# Mutating a helical minibinder against a G domain-containing protein

The target is a G domain-containing protein from Flavobacteriales, and the sequence used may be just one domain of it.

Target sequence: MKKILIVKGVSDAGKSTIINQVNDWVLANYTNTNTITIEGNGVDRYGYIQVGRFRIGFISEGDTYEHVKLRLDELHLLDCDVIVCASRTRLSSFTAVWEFINLHNTVRLTYLHRFINVFFPANTPQTDLVVKELQTWLTGLEKL

The site spans helices bearing Leu91, Phe94, Trp98, Leu129 and Lys132, strands bearing Lys8, Phe115 and Asn117, and a loop bearing Phe119 and Phe120. The binder was a 93-residue minibinder that met it with three helices.

Starting design: SEELREAIAELLRLGKEYKKARRRNWAVEDKLGQKLSLEEFREVKAELDEADDAYAEAYGKVNDQFAAVYRAAGRPPDGPEYTSDLKEFLDAV

A model of the two together, with the target as the first chain:
Amino acid sequence: MKKILIVKGVSDAGKSTIINQVNDWVLANYTNTNTITIEGNGVDRYGYIQVGRFRIGFISEGDTYEHVKLRLDELHLLDCDVIVCASRTRLSSFTAVWEFINLHNTVRLTYLHRFINVFFPANTPQTDLVVKELQTWLTGLEKL
Amino acid sequence: SEELREAIAELLRLGKEYKKARRRNWAVEDKLGQKLSLEEFREVKAELDEADDAYAEAYGKVNDQFAAVYRAAGRPPDGPEYTSDLKEFLDAV
């Protein structure tokens, strides 16, 4: 069963910071990692981390429908076992996330989806709570 | 102290409201995994926006009251111990 974890919040919620911290944590928490950056920079990261046979895709910017749609489709074609992405609460990128879930789950359940809400601007303690929640979902995955 | 006792009682009350808002929010989000027409999606999205607002409000009230409990106990309402305790409370409601 594949997973899609969606950090959902308003534009200043710190969604990309959260996702980037989780990306850094994967590199620190697992050995034998290989990072493939498809596009972006240290702030807006798009690509995947290979952890042995397990592949974790990351899309840390979730501003536009078109970018989220294309990047989700590409990570699916790359056979990512888990996708961690951002979504706004408004219809733009949220619609792209819904279309992805609808496409891949209604004929056969391909992705267990989970929204992780960020209700307030990026400051502690909620930022730390969301990071810890994502880390929980990503713990022990290589041992499967 | 009486101040601390009253703050904890209010926290527990707000925790119950948070649990209800979370449960409603998650139930609406689960509909997104079902087969939906575009019209049905728009209806679910509108319901989700309302549930998100209620959930955010309930979370904010718990966060504020959790800090008030810490202050009444003479403890700093920030830092890694605070964050860990808040997460444990929210998970346990």

All structures and outcomes here were computed, and none was measured. Each trial mutated the best design so far and was compared with it; mutations were carried forward only where stated.

## Trial 1: Glu29Arg

Glu29Arg was predicted to be strongly affinity-reducing. In the binder's first helix, Glu29 had rested against target Phe115 and hydrogen-bonded to Asn117. The mutant could not be placed reliably on the target. Arginine is longer and positively charged, which may suit a spot near target Lys8 poorly.

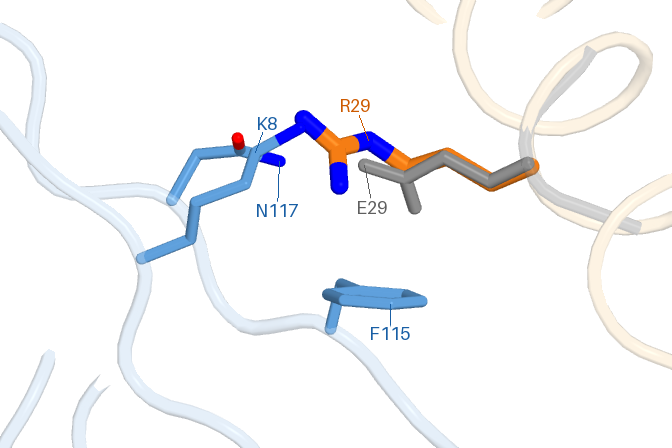
Glu29Arg overlaid on the earlier pose near target Lys8, Phe115 and Asn117, with the old side chain gray, the new one orange and target residues blue. Dashes in these pictures mark polar contacts in a single prediction; the text counts only contacts that most of the models share.

## Trial 2: Ala56Val

With Ala56Val, the binder was predicted to hold the target much less firmly. Ala56, in the second helix, had sat against target Phe119, and no dependable complex emerged with valine. Its branched side chain may need too much room, and it also favors helices less than alanine does.

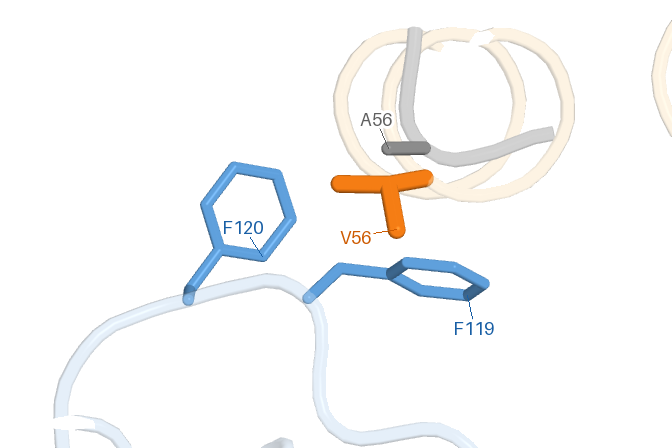
Ala56Val overlaid on the earlier pose beside target Phe119 and Phe120.

## Trial 3: Ala56Val/Gly60Gln

Following Ala56Val/Gly60Gln, predicted binding was severely impaired. Gly60, one turn beyond Ala56, had only grazed target Phe120. The binding mode was again uncertain. Because Val56 alone had done similar damage, this showed only that Gln60 did not rescue it.

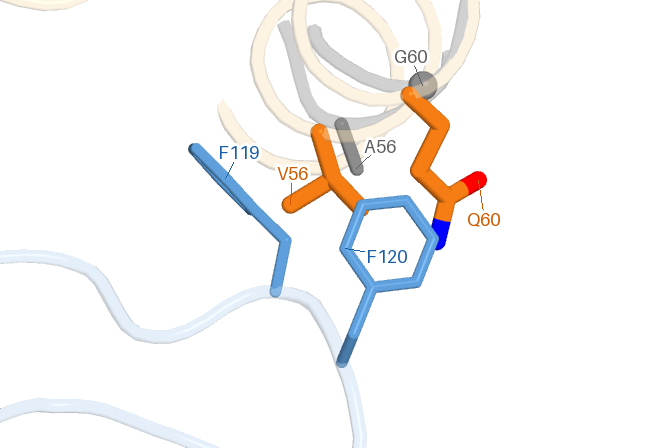
Ala56Val/Gly60Gln overlaid on the earlier pose beside target Phe119 and Phe120.

## Trial 4: Phe41Tyr/Lys45Arg

For Phe41Tyr/Lys45Arg, the predicted outcome was a large loss of affinity. Both second-helix residues had lain against target Leu91 and Phe94; Phe41 also met Trp98, while Lys45 hydrogen-bonded to the Thr89 backbone. No trustworthy pose remained. Either larger side chain might have disturbed this hydrophobic patch.

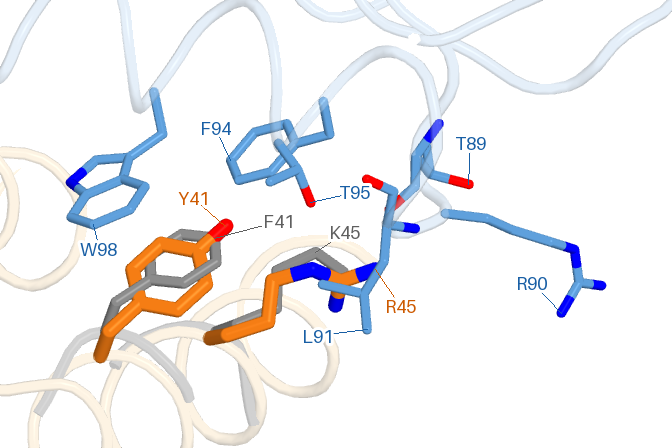
Phe41Tyr/Lys45Arg overlaid on the earlier pose near target Thr89, Leu91, Phe94 and Trp98.

## Trial 5: Leu86Thr

After Leu86Thr, the binder was expected to fall far below the best design so far in affinity. Leu86, in the third helix, had nestled against target Leu129, and the mutant's position was unresolved. Shorter and more polar, threonine probably could not replace that leucine-to-leucine packing.

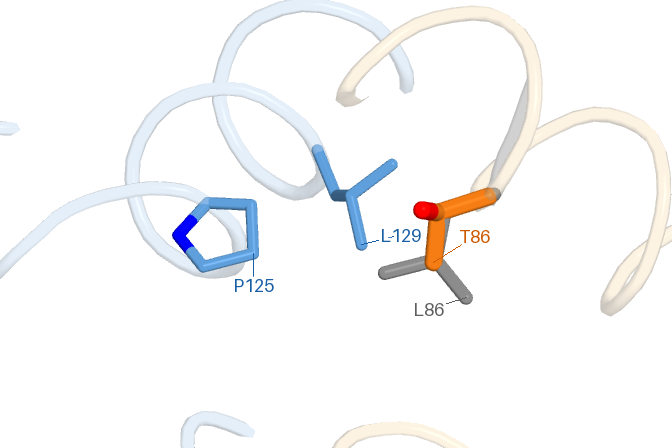
Leu86Thr overlaid on the earlier pose near target Pro125 and Leu129.

## Trial 6: Leu32Ile/Asp49Val

Leu32Ile/Asp49Val was classed as sharply affinity-reducing in the prediction. Leu32, in the first helix, had fitted among target Phe94, Trp98 and Phe115, whereas Asp49, in the second, only brushed Thr89. No convincing complex formed in the model. Isoleucine's earlier branch point might fit those rings badly, but Val49 could also have been responsible.

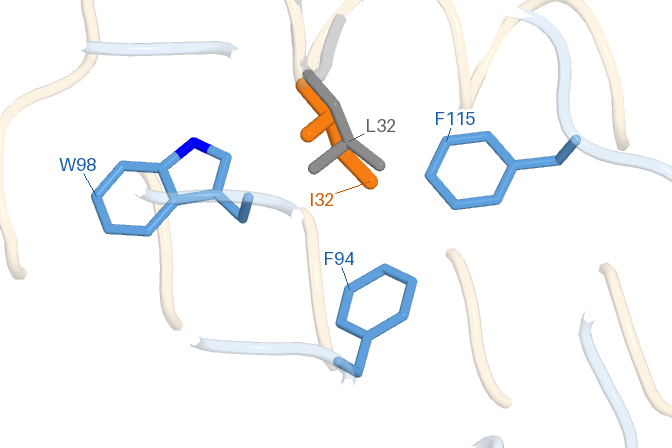
Leu32Ile overlaid on the earlier pose among target Phe94, Trp98 and Phe115.

## Trial 7: Glu29Asp/Lys87Asn

With Glu29Asp/Lys87Asn, the modelled hold on the target was far weaker. Glu29 had reached target Phe115 and Asn117, while Lys87, in the third helix, had lain along Leu129 and Lys132 and formed a salt bridge with Glu133. The mutant had no reliable pose. Both replacements were shorter, so either may have fallen short of its partners.

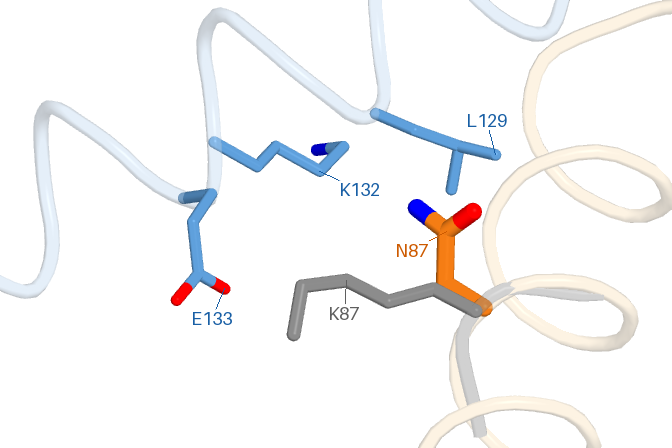
Lys87Asn overlaid on the earlier pose near target Leu129, Lys132 and Glu133.

## Trial 8: Asp52Leu/Tyr82Lys

Following Asp52Leu/Tyr82Lys, the complex showed greatly impaired binding in the model. Asp52, in the second helix, had formed a salt bridge with target Lys8, and Tyr82, in the third, had leaned on Pro125. The new pose was doubtful. Leucine cannot pair with a charge and lysine offers no ring, so either loss could have mattered.

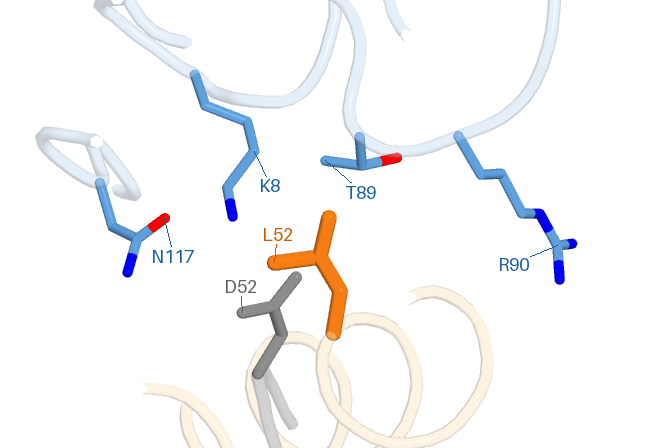
Asp52Leu near target Lys8, Thr89, Arg90 and Asn117.

## Trial 9: Gly33Ser/Lys61Glu

The predicted outcome of Gly33Ser/Lys61Glu was a steep drop in affinity. Gly33, in the first helix, had skimmed target Ile101, Asn105, Thr106 and His113, and Lys61, in the second, had no lasting target contact. The mutant could not be positioned with confidence, and such marginal contacts did not explain why.

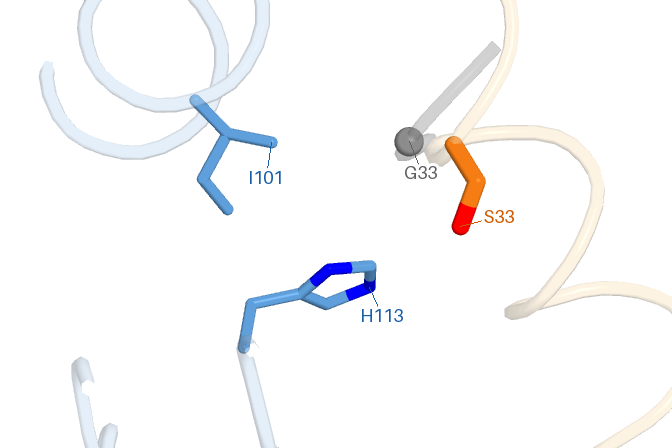
Gly33Ser overlaid on the earlier pose near target Ile101 and His113.

## Trial 10: Phe41Tyr

After Phe41Tyr, predicted affinity was far below that of the best design so far. Phe41's fit against target Leu91, Phe94 and Trp98 gave way to an uncertain pose. The only addition was a hydroxyl, which may have been crowded or buried without a partner. This mutation alone could account for trial 4, leaving the effect of Arg45 unknown.

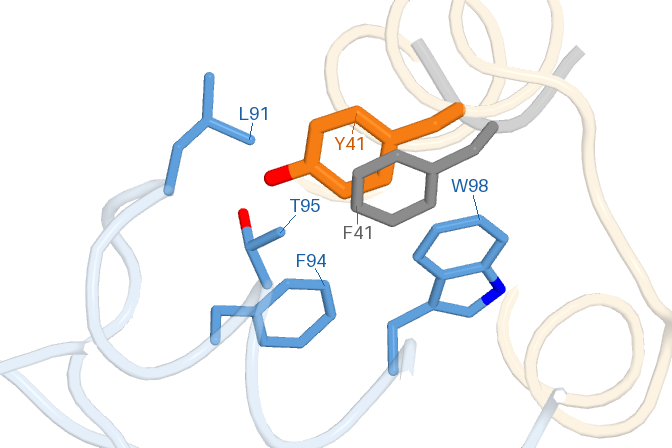
Phe41Tyr overlaid on the earlier pose among target Leu91, Phe94, Thr95 and Trp98.

## Trial 11: Glu29Arg/Leu36Val

Glu29Arg/Leu36Val was computed to be heavily affinity-reducing. Glu29 had engaged target Phe115 and Asn117, while Leu36, in a binder loop, had lightly touched Trp98 and Asn102. As with Arg29 alone, no credible pose emerged, so little could be learned about Val36.

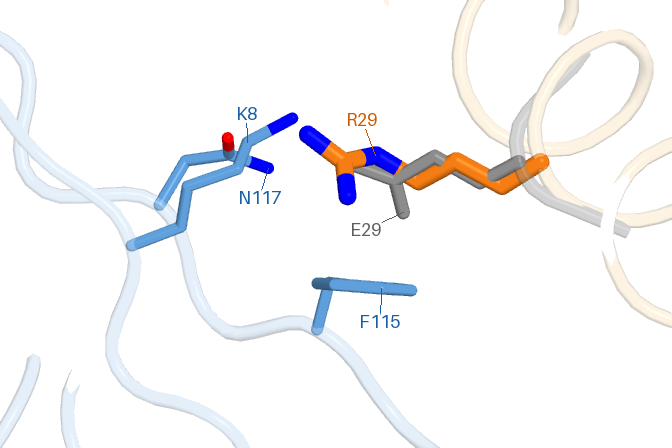
Glu29Arg overlaid on the earlier pose near target Lys8, Phe115 and Asn117.

## Trial 12: Asn63Tyr/Thr83Val

With Asn63Tyr/Thr83Val, the binder was predicted to hold the target more firmly. Asn63, in the second helix, had hardly reached target Pro125; tyrosine lay against Phe120 and Gln126 and hydrogen-bonded to the Gln126 backbone. In the third helix, Val83 retained threonine's contacts with Asp128 and Leu129 and added Pro125 and Lys132.

A larger ring and a methyl in place of a hydroxyl plausibly improved packing, though their contributions were not separated. Both mutations were carried forward.

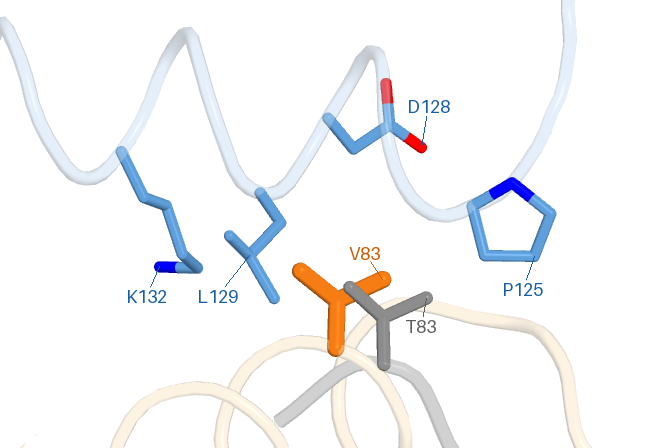
Thr83Val beside target Pro125, Asp128, Leu129 and Lys132.

## Trial 13: Lys35Thr/Gly60Leu

Following Lys35Thr/Gly60Leu, predicted binding was badly impaired. Lys35, in a binder loop, had rested on target Thr106, and Gly60 had lain just within reach of Phe120. The resulting pose was unreliable. Threonine may have been too short, or leucine too bulky for the space glycine left.

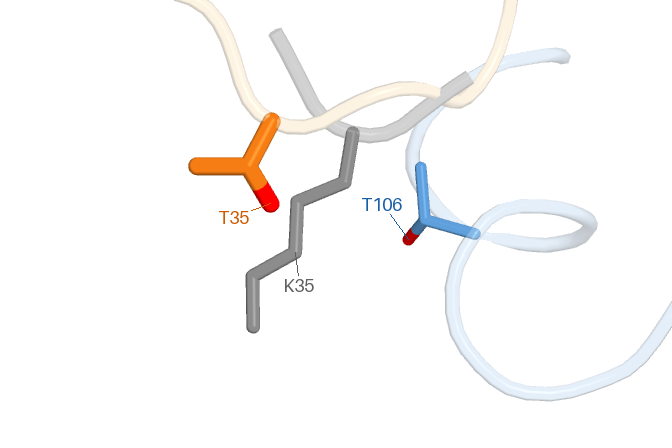
Lys35Thr overlaid on the earlier pose beside target Thr106.

## Trial 14: Tyr55Arg

For Tyr55Arg, the prediction was a major loss of affinity. Tyr55, in the second helix, had pressed against target Phe119, and the mutant found no dependable placement. A flexible, charged side chain was probably a poor substitute for ring-to-ring packing.

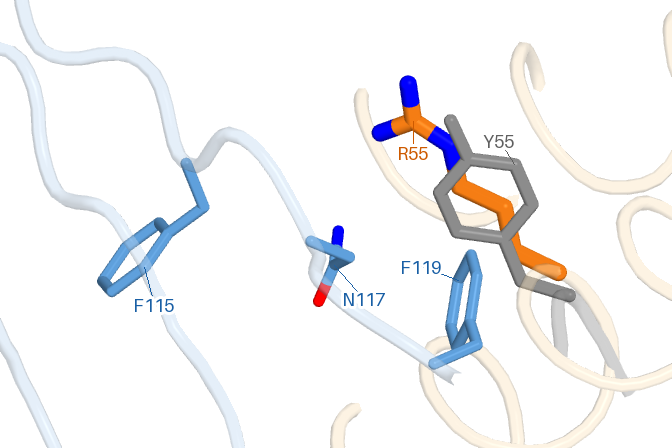
Tyr55Arg overlaid on the earlier pose near target Phe115, Asn117 and Phe119.

## Trial 15: Glu29Gln

After Glu29Gln, the binder showed a predicted gain in affinity over the best design so far. In that design, Glu29 had formed a salt bridge with target Arg114, touched Phe115 and made a backbone hydrogen bond to His113. Gln29 kept the latter two and hydrogen-bonded to both Arg114 and the Phe115 backbone. Elsewhere, binder Asp30 paired with Arg114 and Asp52 hydrogen-bonded to Asn117, although Lys87 left Leu129.

Unlike arginine or aspartate, glutamine preserves glutamate's length, and its amide can both donate and accept hydrogen bonds, which likely suited this strand. Gln29 was carried forward.

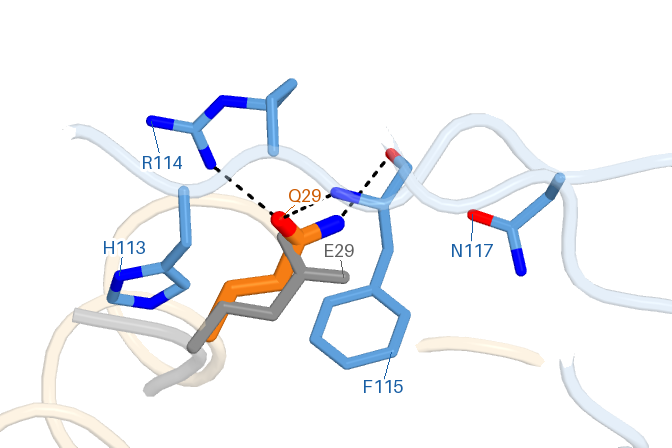
Glu29Gln beside target His113, Arg114, Phe115 and Asn117.

## Trial 16: Phe41Met/Tyr63Gln

Phe41Met/Tyr63Gln was predicted to be strongly affinity-reducing. Phe41 had met target Leu91, Phe94 and Trp98, and Tyr63 had met Phe120, Pro125 and Gln126. The binder shifted, placing Met41 on Phe119 and hydrogen-bonding Gln63 to the Asn105 backbone. Binder Gln29 and Asp30 lost their bonds to Arg114, as did Lys45 to Thr89. One or both rings may have anchored the original orientation.

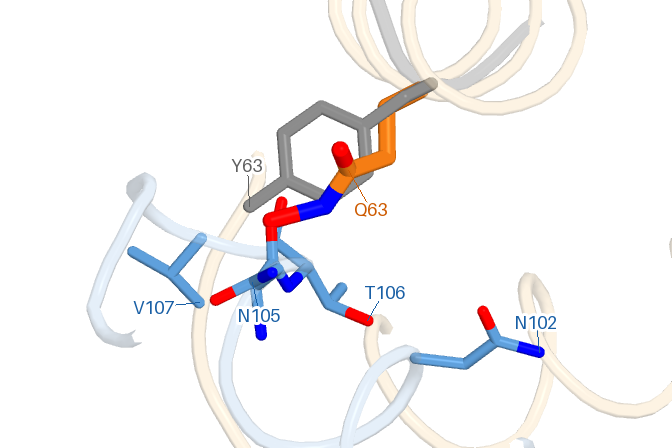
Tyr63Gln near target Asn102, Asn105, Thr106 and Val107, with the old binder overlaid on the new pose.

## Trial 17: Gly33Ser/Tyr63Phe

With Gly33Ser/Tyr63Phe, the binder was predicted to hold the target about as firmly as before. Where glycine had made only glancing contact, Ser33 hydrogen-bonded to target Asn105 and His113. Phe63 kept Pro125 and Gln126 but lost Phe120, while binder Tyr59, Lys87 and Leu90 gained contact with Leu129. Gains and losses may have cancelled, and neither mutation was kept. Serine's fit here cast suspicion on Lys61Glu in trial 9, although the parent designs differed.

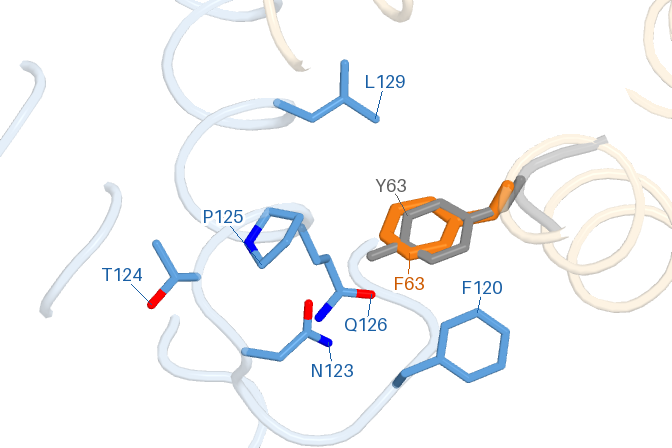
Tyr63Phe near target Phe120, Pro125, Gln126 and Leu129.

## Trial 18: Tyr59Thr/Lys87Phe

Following Tyr59Thr/Lys87Phe, the complex showed improved predicted binding. In the second helix, Thr59 kept tyrosine's contact with target Phe119 but gave up Phe120 and Gln126. Phe87 exchanged lysine's salt bridge to Glu133 and hydrogen bond to Thr136 for packing against Leu129, Lys132 and Glu133. Binder Asp52 lost its bond to Asn117, but a potentially repulsive approach between binder Asp91 and target Glu133 also disappeared.

Covering Leu129 with a ring may have outweighed the lost polar bonds, though neither mutation was tested alone. Both were carried forward.

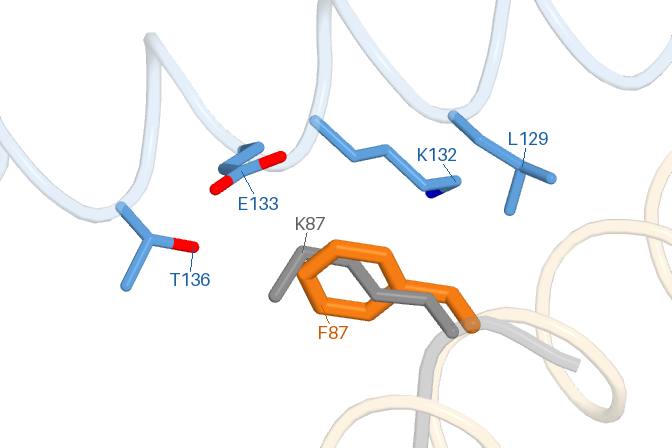
Lys87Phe beside target Leu129, Lys132, Glu133 and Thr136.

## Trial 19: Gln34Ser

For Gln34Ser, the predicted outcome was essentially no change in affinity. Both side chains at this binder loop position only grazed target Asn102 and Thr106, so there was probably little to gain or lose. The mutation was not kept.

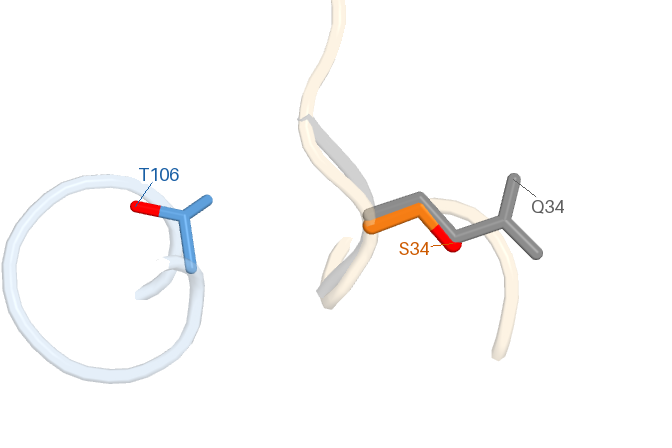
Gln34Ser beside target Thr106.

## The final design

The best design overall came from trial 18 and carried Glu29Gln/Tyr59Thr/Asn63Tyr/Thr83Val/Lys87Phe. It was predicted to bind far better than the starting design, with a confidently modelled interface.

Final sequence: SEELREAIAELLRLGKEYKKARRRNWAVQDKLGQKLSLEEFREVKAELDEADDAYAEATGKVYDQFAAVYRAAGRPPDGPEYVSDLFEFLDAV

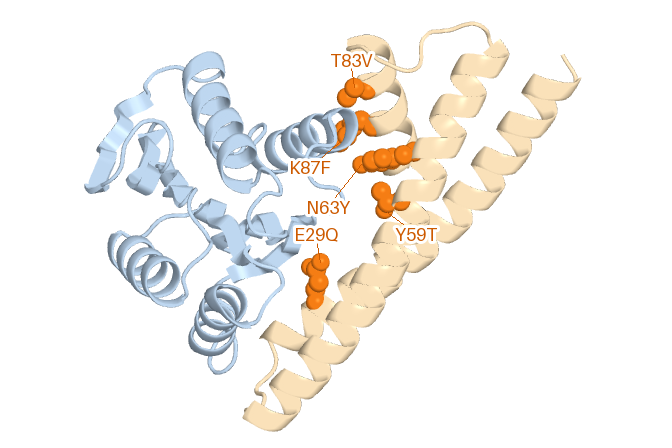
The final complex, with the target pale blue, the binder pale orange and side chains that differ from the start as orange spheres.

## What this target wants from a binder

The predictions favored closely fitted nonpolar side chains on the target's hydrophobic patches. Binder Leu32 and Phe41 covered the Phe94 and Trp98 region, supported by Lys45 and Leu48. Target Phe119 was best served by aromatic Tyr55 beside small Ala56, with threonine sufficient at 59. Around target Phe120 and Leu129, the favored combination was an aromatic ring at binder position 63, valine at 83, leucine at 86 and phenylalanine at 87, although 63, 83 and 87 were only ever changed alongside another position.

Along the target's strands, the predictions favored well-placed polar groups: glutamine at binder position 29 for His113 through Phe115, with Asp30 pairing with Arg114 and Asp52 with Lys8.

The clearest things to avoid, each predicted to be very costly by itself, were arginine at 29 or 55, tyrosine at 41, valine at 56 and threonine at 86. Isoleucine at 32, leucine at 52 and bulk at 60 were also suspect, but appeared only in paired mutations.